Reading a nanobody's interface with a MurR/RpiR family regulator

A phenylalanine in a loop between helices is the landmark of this site on a Rhizobium MurR/RpiR family transcriptional regulator. The binder is a nanobody, numbered sequentially along its chain, as is the target.

Target sequence: MDRKKAVAPEKSGCEASHIGQLKDMIVATNLRLPEQQERVARIALFDPDVVAFGTTASLAQRCMVAPSTVVCVANALGFATFKEFRHIFRQHLLAKGKVA

Starting nanobody: EVQLLESGGGLVQPGGSLRLSCAASGRTFSYLTMGWFRQAPGKGREFVATINWLGVSTYYGDSVKGRFTISRDNSKNTAYLQMNSLRAEDTAVYYCAAEGAGSGLFSSAEKADYWGQGTQVTVSS

Modelled complex:
């Protein structure tokens, strides 16, 4: 459900991107991941489609890591499951389709 | 360096509701995973709920699922626990907990980096 946005000058909630906030968190906290986990995170952020339309197995194959590494990345980024991690990427694609 | 302060505890009747708050203070507290635990007299700490730094991923203990809701307002540096349909067995000291950036959701007290002092919730008729 979209939060109706007030025409208030503060403009919040209508263009917020959870992927953008994830990128900001990684930079702001200087998050360090093991090399294989960092590779998964980098590919996911560079190409959100791979995550949004993928599975743990397909992303693992794309990143040349074990499927358990993909789950570990989701957990390290604060998501209980890969499904919840993937959801922010799916929401990102939906938001890109909504221009107004 | 992060300090957590719970508030909102008190006495409530069975079936009632109460909202706990956990304010984080200090320079920068951003990107914490937040959680709530509780401890009844003579018992160990029991996991209640946890919420990720974005506020979009949550997990609940079985005894409170469906009755309690964790949320957060990052603009106020505060996490909340809305407790509905309270029962006598919910009587406990409720502790706010947090784990630093780059950690996942946590349901084990050993993983928490920061703790509040606790707030008493008493459910009695």
């Amino acid at each position: 459900m979209d939060r109706k946005k007030a025409v208030a000058p503060e403009k919040s909630g209508c263009e917020a991107s959870h992927i953008g906030q994830l990128k900001d968190m990684i930079v702001a906290t200087n998050l360090r991941l093991p090399e294989q986990q960092e590779r998964v995170a980098r590919i996911a952020l560079f190409d959100p489609d791979v995550v949004a339309f993928g599975t743990t197995a397909s992303l693992a194959q794309r990143c040349m890591v074990a499927p358990s590494t993909v789950v570990c990345v989701a957990n390290a980024l604060g998501f209980a499951t890969f499904k919840e991690f993937r959801h922010i990427f799916r929401q990102h694609l939906l938001a890109k389709g909504k221009v107004a | 360096e992060v300090q957590l302060l719970e508030s909102g505890g008190g006495l409530v009747q069975p079936g009632g509701s109460l909202r706990l708050s956990c304010a984080a203070s200090g320079r920068t507290f951003s990107y914490l995973t937040m959680g709530w635990f509780r401890q009844a007299p003579g018992k160990g700490r029991e996991f209640v709920a946890t919420i990720n730094w974005l506020g979009v991923s949550t997990y609940y203990g079985d005894s409170v699922k469906g009755r309690f809701t964790i949320s957060r307002d990052n603009s106020k540096n505060t996490a909340y626990l809305q407790m509905n349909s309270l029962r006598a067995e919910d009587t406990a000291v409720y502790y706010c907990a947090a784990e630093g950036a780059g950690s996942g959701l946590f349901s084990s007290a050993e993983k928490a980096d920061y703790w509040g002092q606790g707030t008493q919730v008493t459910v009695s008729s």

That phenylalanine is the target's F79. The nanobody's CDR2 meets it and the neighbouring backbone, while CDR1 rests on the helix bearing target M25. Each trial makes a replacement in the baseline, the best design so far. All structures and outcomes here are computed predictions, not measurements.

Q: The binder's L54, in CDR2, lies against target H18, Q21 and F79. Is L54M likely to strengthen binding?

A: No, it is probably neutral, and the baseline stays. Methionine keeps H18 and F79, leaves Q21 and reaches L22 and I88. One flexible hydrophobic side chain seems to stand in for another.

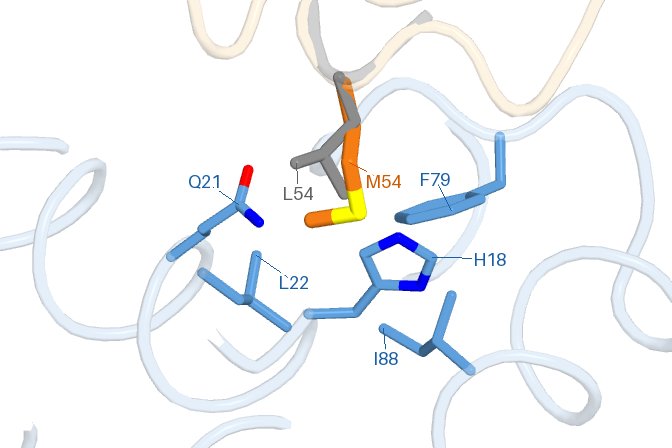
L54M among target H18, Q21, L22, F79 and I88, with the old side chain gray, the new one orange and target residues blue. Throughout, dashed lines are the polar contacts of just the one model drawn; the text follows the consensus of the predictions, so the two can differ.

Q: Binder S57, also in CDR2, touches target F79 and hydrogen-bonds to E84 and the A80 backbone. Does S57R improve, impair or maintain predicted binding?

A: It likely impairs it greatly. The variant cannot be placed reliably on the target. Arginine might pair with E84 in principle, but its long, charged side chain may be unable to replace serine's short-range bonds.

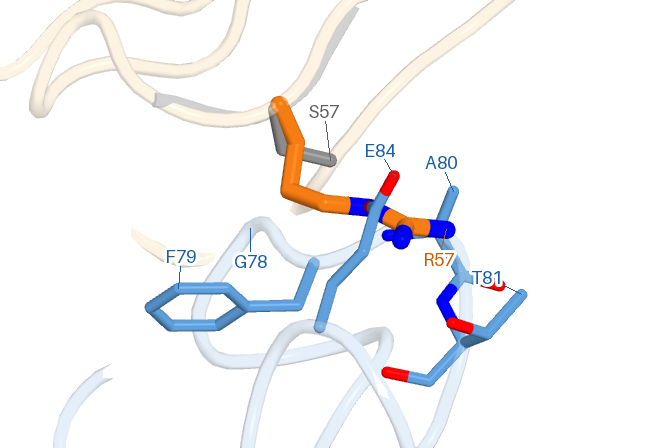
S57R laid onto the earlier design's pose, near target F79, A80 and E84.

Q: Does L54P, at the binder leucine touching target H18, Q21 and F79, weaken or strengthen binding?

A: It weakens predicted binding sharply, and no dependable complex emerges. Proline lacks leucine's reach and constrains the backbone, so it may distort CDR2.

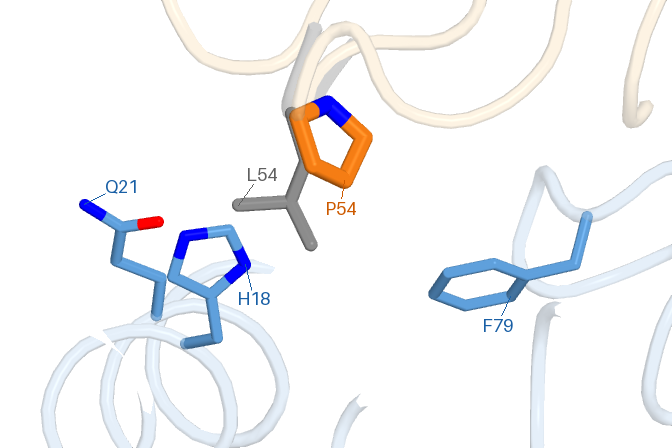
L54P beside target H18, Q21 and F79.

Q: Does L54V, at that same leucine, disrupt association with the target?

A: Yes, modelled association is severely disrupted, with no trustworthy pose to inspect. Valine is hydrophobic but shorter, and branches next to the backbone, so shape probably matters here too.

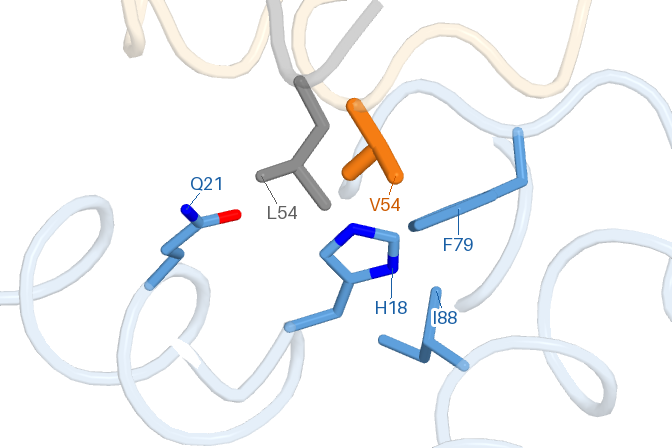
L54V with target H18, Q21, F79 and I88.

Q: Binder G104, in CDR3, only grazes target N75, A76 and G78. What does G104K do to the interaction?

A: It tightens the predicted interaction and enters the baseline. Lysine rests against N75 and A76, and binder S103 gains a hydrogen bond to the A76 backbone. Replacing glycine plausibly adds contact surface and steadies the loop.

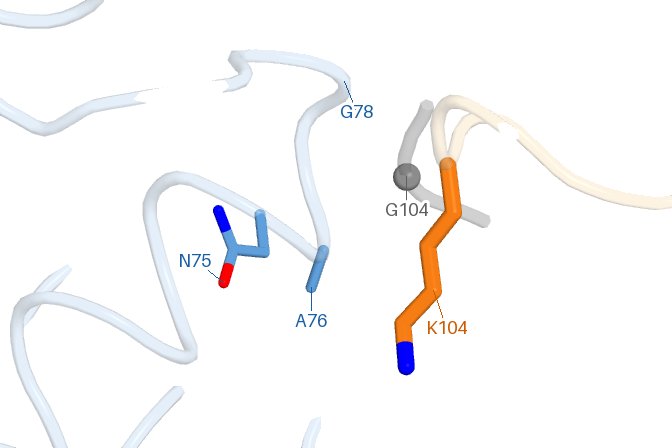
G104K near target N75, A76 and G78.

Q: Binder S103, in CDR3, now has that bond to A76 and touches target M25. Would S103V be preferred over the baseline?

A: Yes, it is predicted to bind better and is carried forward. Valine gives up the hydrogen bond but nestles against M25 and L77. These hydrophobic neighbours apparently suit it better than they suit a hydroxyl.

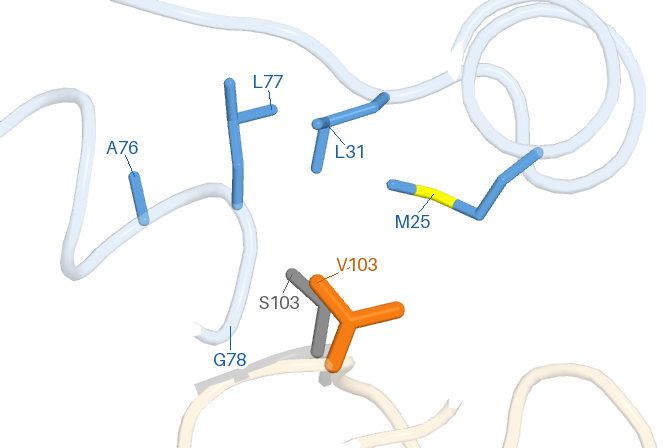
S103V among target M25, A76 and L77.

Q: Binder S57 contacts target F79 and E84, with hydrogen bonds to E84 and the A80 backbone. Is S57Y likely to strengthen binding?

A: No, it is probably neutral and is not kept. Tyrosine still touches F79 and E84, but its hydrogen bonding moves to the E84 backbone. Binder Y59 picks up A80 and a hydrogen bond to E84, while binder N52 and V56 lose their packing against target G78 and F79, respectively. The gains and losses may cancel.

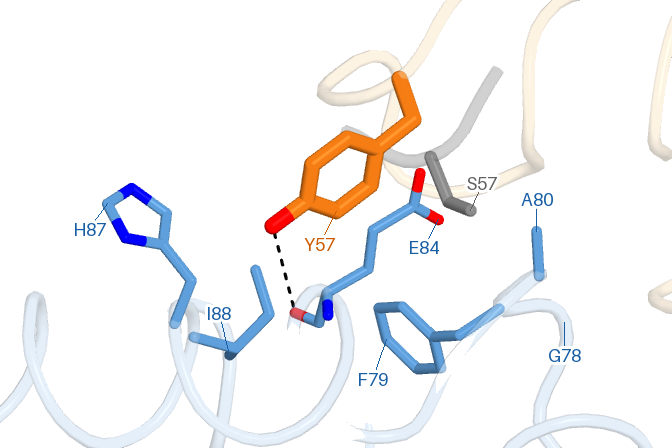
S57Y near target F79, A80 and E84.

Q: Binder E99, in CDR3, has no lasting contact with the target. Does E99R improve, impair or maintain binding?

A: It likely improves it, and joins the baseline. Arginine makes no persistent contact either, so the contacts do not explain the gain. An effect on loop shape or overall charge is possible.

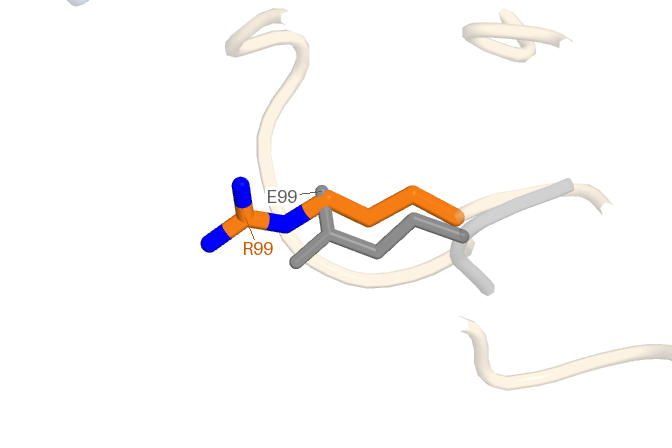
E99R, with no target residue close enough to be drawn.

Q: Binder Y31, in CDR1, lies on target M25, A28 and T29. Does Y31F weaken or strengthen binding?

A: Neither; predicted binding is steady, and tyrosine stays. Phenylalanine keeps those contacts and adds D24, suggesting that the hydroxyl contributes little beyond the ring.

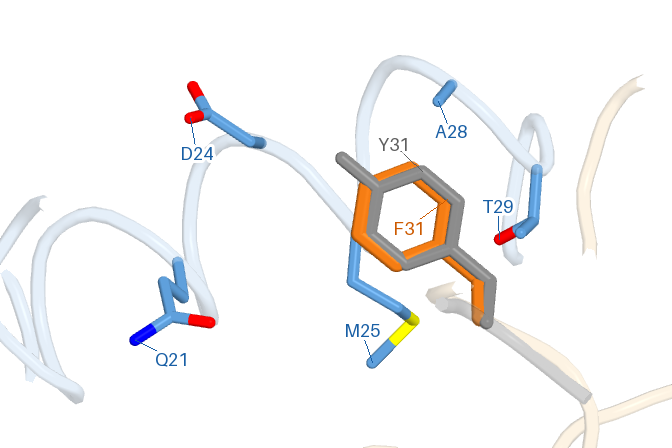
Y31F against target D24, M25, A28 and T29.

Q: Binder K104 now leans on target N75. Does K104G disrupt association?

A: Yes, modelled association weakens, so lysine remains. Glycine again only skims N75, A76 and G78. The lysine evidently still helps with V103 and R99 in place.

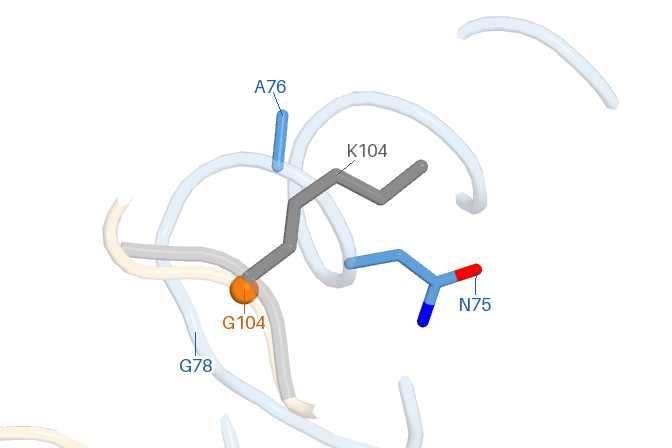
K104G near target N75, A76 and G78.

Q: Binder S57 touches target F79 and bonds to E84 and the A80 backbone. What does S57T do to the interaction?

A: It loosens the predicted interaction and is set aside. Threonine keeps a hydrogen bond to E84 and touches both E84 and A80, while binder Y59 also reaches A80. However, the F79 contact and the A80 backbone bond disappear. The added methyl may spoil serine's geometry without the compensation that tyrosine brings.

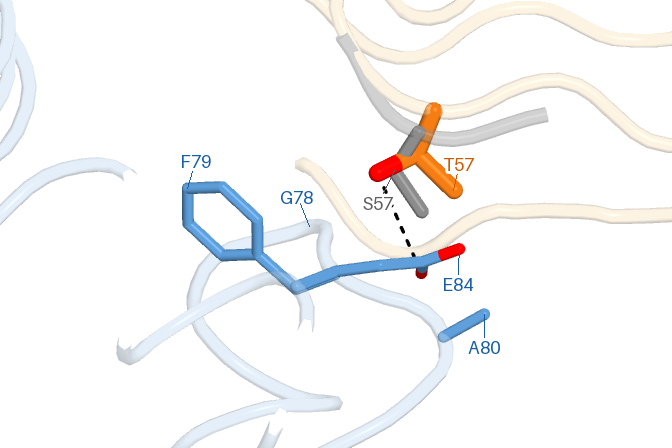
S57T beside target F79, A80 and E84.

Q: Binder V103 sits against target M25 and L77. Would V103G be preferred over the baseline?

A: No, the baseline is predicted to bind far better. Glycine merely brushes A76, L77 and G78. Removing the side chain probably leaves the hydrophobic patch uncovered and the loop more mobile.

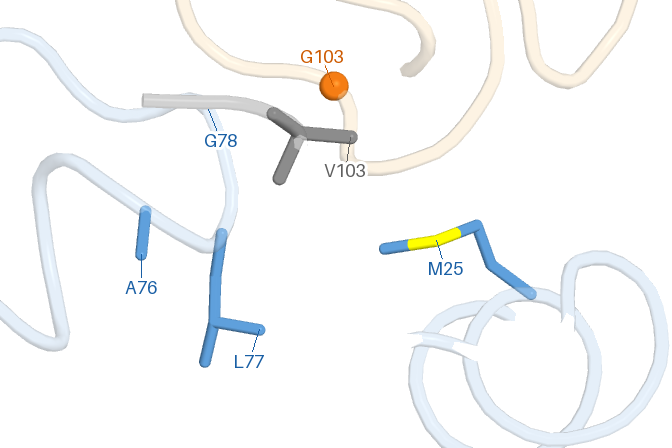
V103G with target M25, A76, L77 and G78.

Q: Binder L105, in CDR3, rests on target A80. Is L105N likely to strengthen binding?

A: No, it probably weakens it greatly. Asparagine holds no stable contact. Binder S57 loses F79 and its A80 backbone bond, and N52 no longer packs against G78. New contacts from binder Y59, A101 and K104 to target A80, T29 and G78, respectively, do not make up for this. Leucine's nonpolar bulk may help seat CDR2 as well.

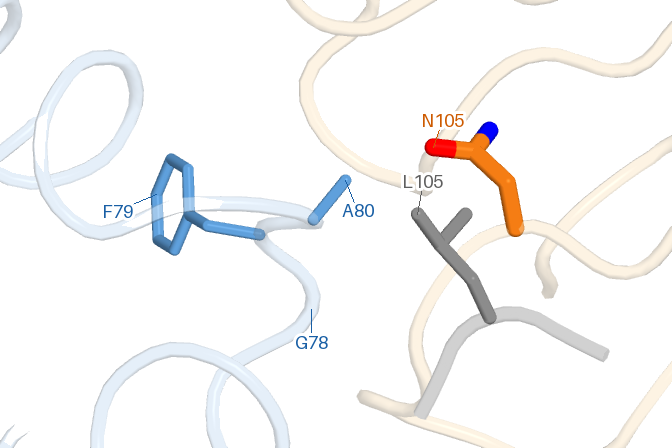
L105N near target G78, F79 and A80.

Q: Does V103Y, at the binder valine touching target M25 and L77, improve, impair or maintain binding?

A: It likely impairs it, and valine stays. Tyrosine keeps M25, extends to L31 and T29, and hydrogen-bonds to T29, but it loses L77. A compact fit between M25 and L77 appears to be worth more than extra reach.

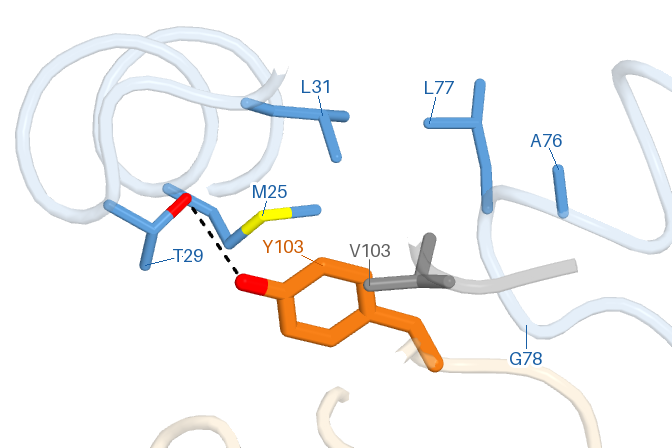
V103Y among target M25, T29, L31 and L77.

Q: Binder L54 still meets target H18, Q21 and F79. Does L54F weaken or strengthen binding?

A: It weakens predicted binding and is dropped. Phenylalanine retains those partners and adds I88, while binder W53 gains F79 and S57 gains packing against A80. The added contacts do not explain the decline, though a rigid ring may fit less comfortably than leucine or methionine.

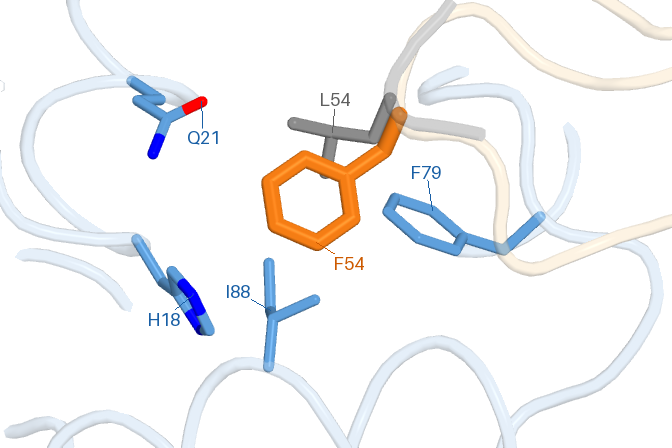
L54F with target H18, Q21, F79 and I88.

Q: Binder V56, in CDR2, now has only glancing contact with target H18, F79, E84 and I88. Does V56I disrupt association?

A: No, modelled association is essentially unaffected, and the baseline stays. Isoleucine settles against H18 and F79, but closer contact at this seemingly peripheral position brings no clear benefit.

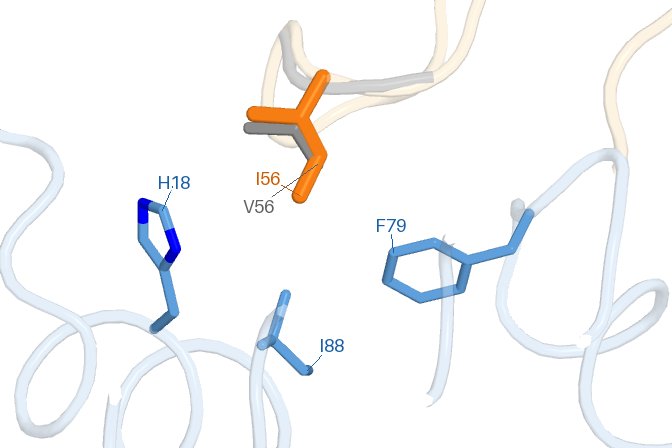
V56I beside target H18, F79 and I88.

The best design carries G104K, S103V and E99R, all in CDR3. It is predicted to bind far better than the starting nanobody, with a confidently modelled interface.

Final nanobody: EVQLLESGGGLVQPGGSLRLSCAASGRTFSYLTMGWFRQAPGKGREFVATINWLGVSTYYGDSVKGRFTISRDNSKNTAYLQMNSLRAEDTAVYYCAARGAGVKLFSSAEKADYWGQGTQVTVSS

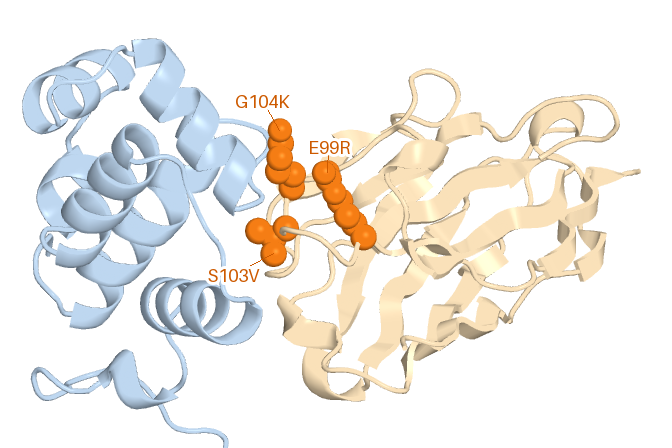
The whole final complex, with the target pale blue, the binder pale orange and side chains that differ from the start as orange spheres.

The predictions favor hydrophobic side chains of the right shape around target M25, L77 and F79, together with hydrogen bonds to the target's backbone. In CDR1, either tyrosine or phenylalanine serves at binder position 31. In CDR2, binder N52 bonds to the G78 backbone, while W53 covers Q21, L22 and M25 and bonds to the L77 backbone; neither is varied in these trials. Position 54 favors leucine or methionine, and 56 accepts valine or isoleucine. Serine at 57 links target A80 and E84, with tyrosine a comparable alternative.

In the binder's CDR3, the predictions favor compact, hydrophobic valine at 103, lysine at 104 against target N75, leucine at 105 over A80, and arginine at 99 despite its lack of steady contact. They argue against proline, valine or phenylalanine at 54, arginine or threonine at 57, glycine at 103 or 104, tyrosine at 103 and asparagine at 105. On this target, they favor a side chain that fits its place over one that simply touches more.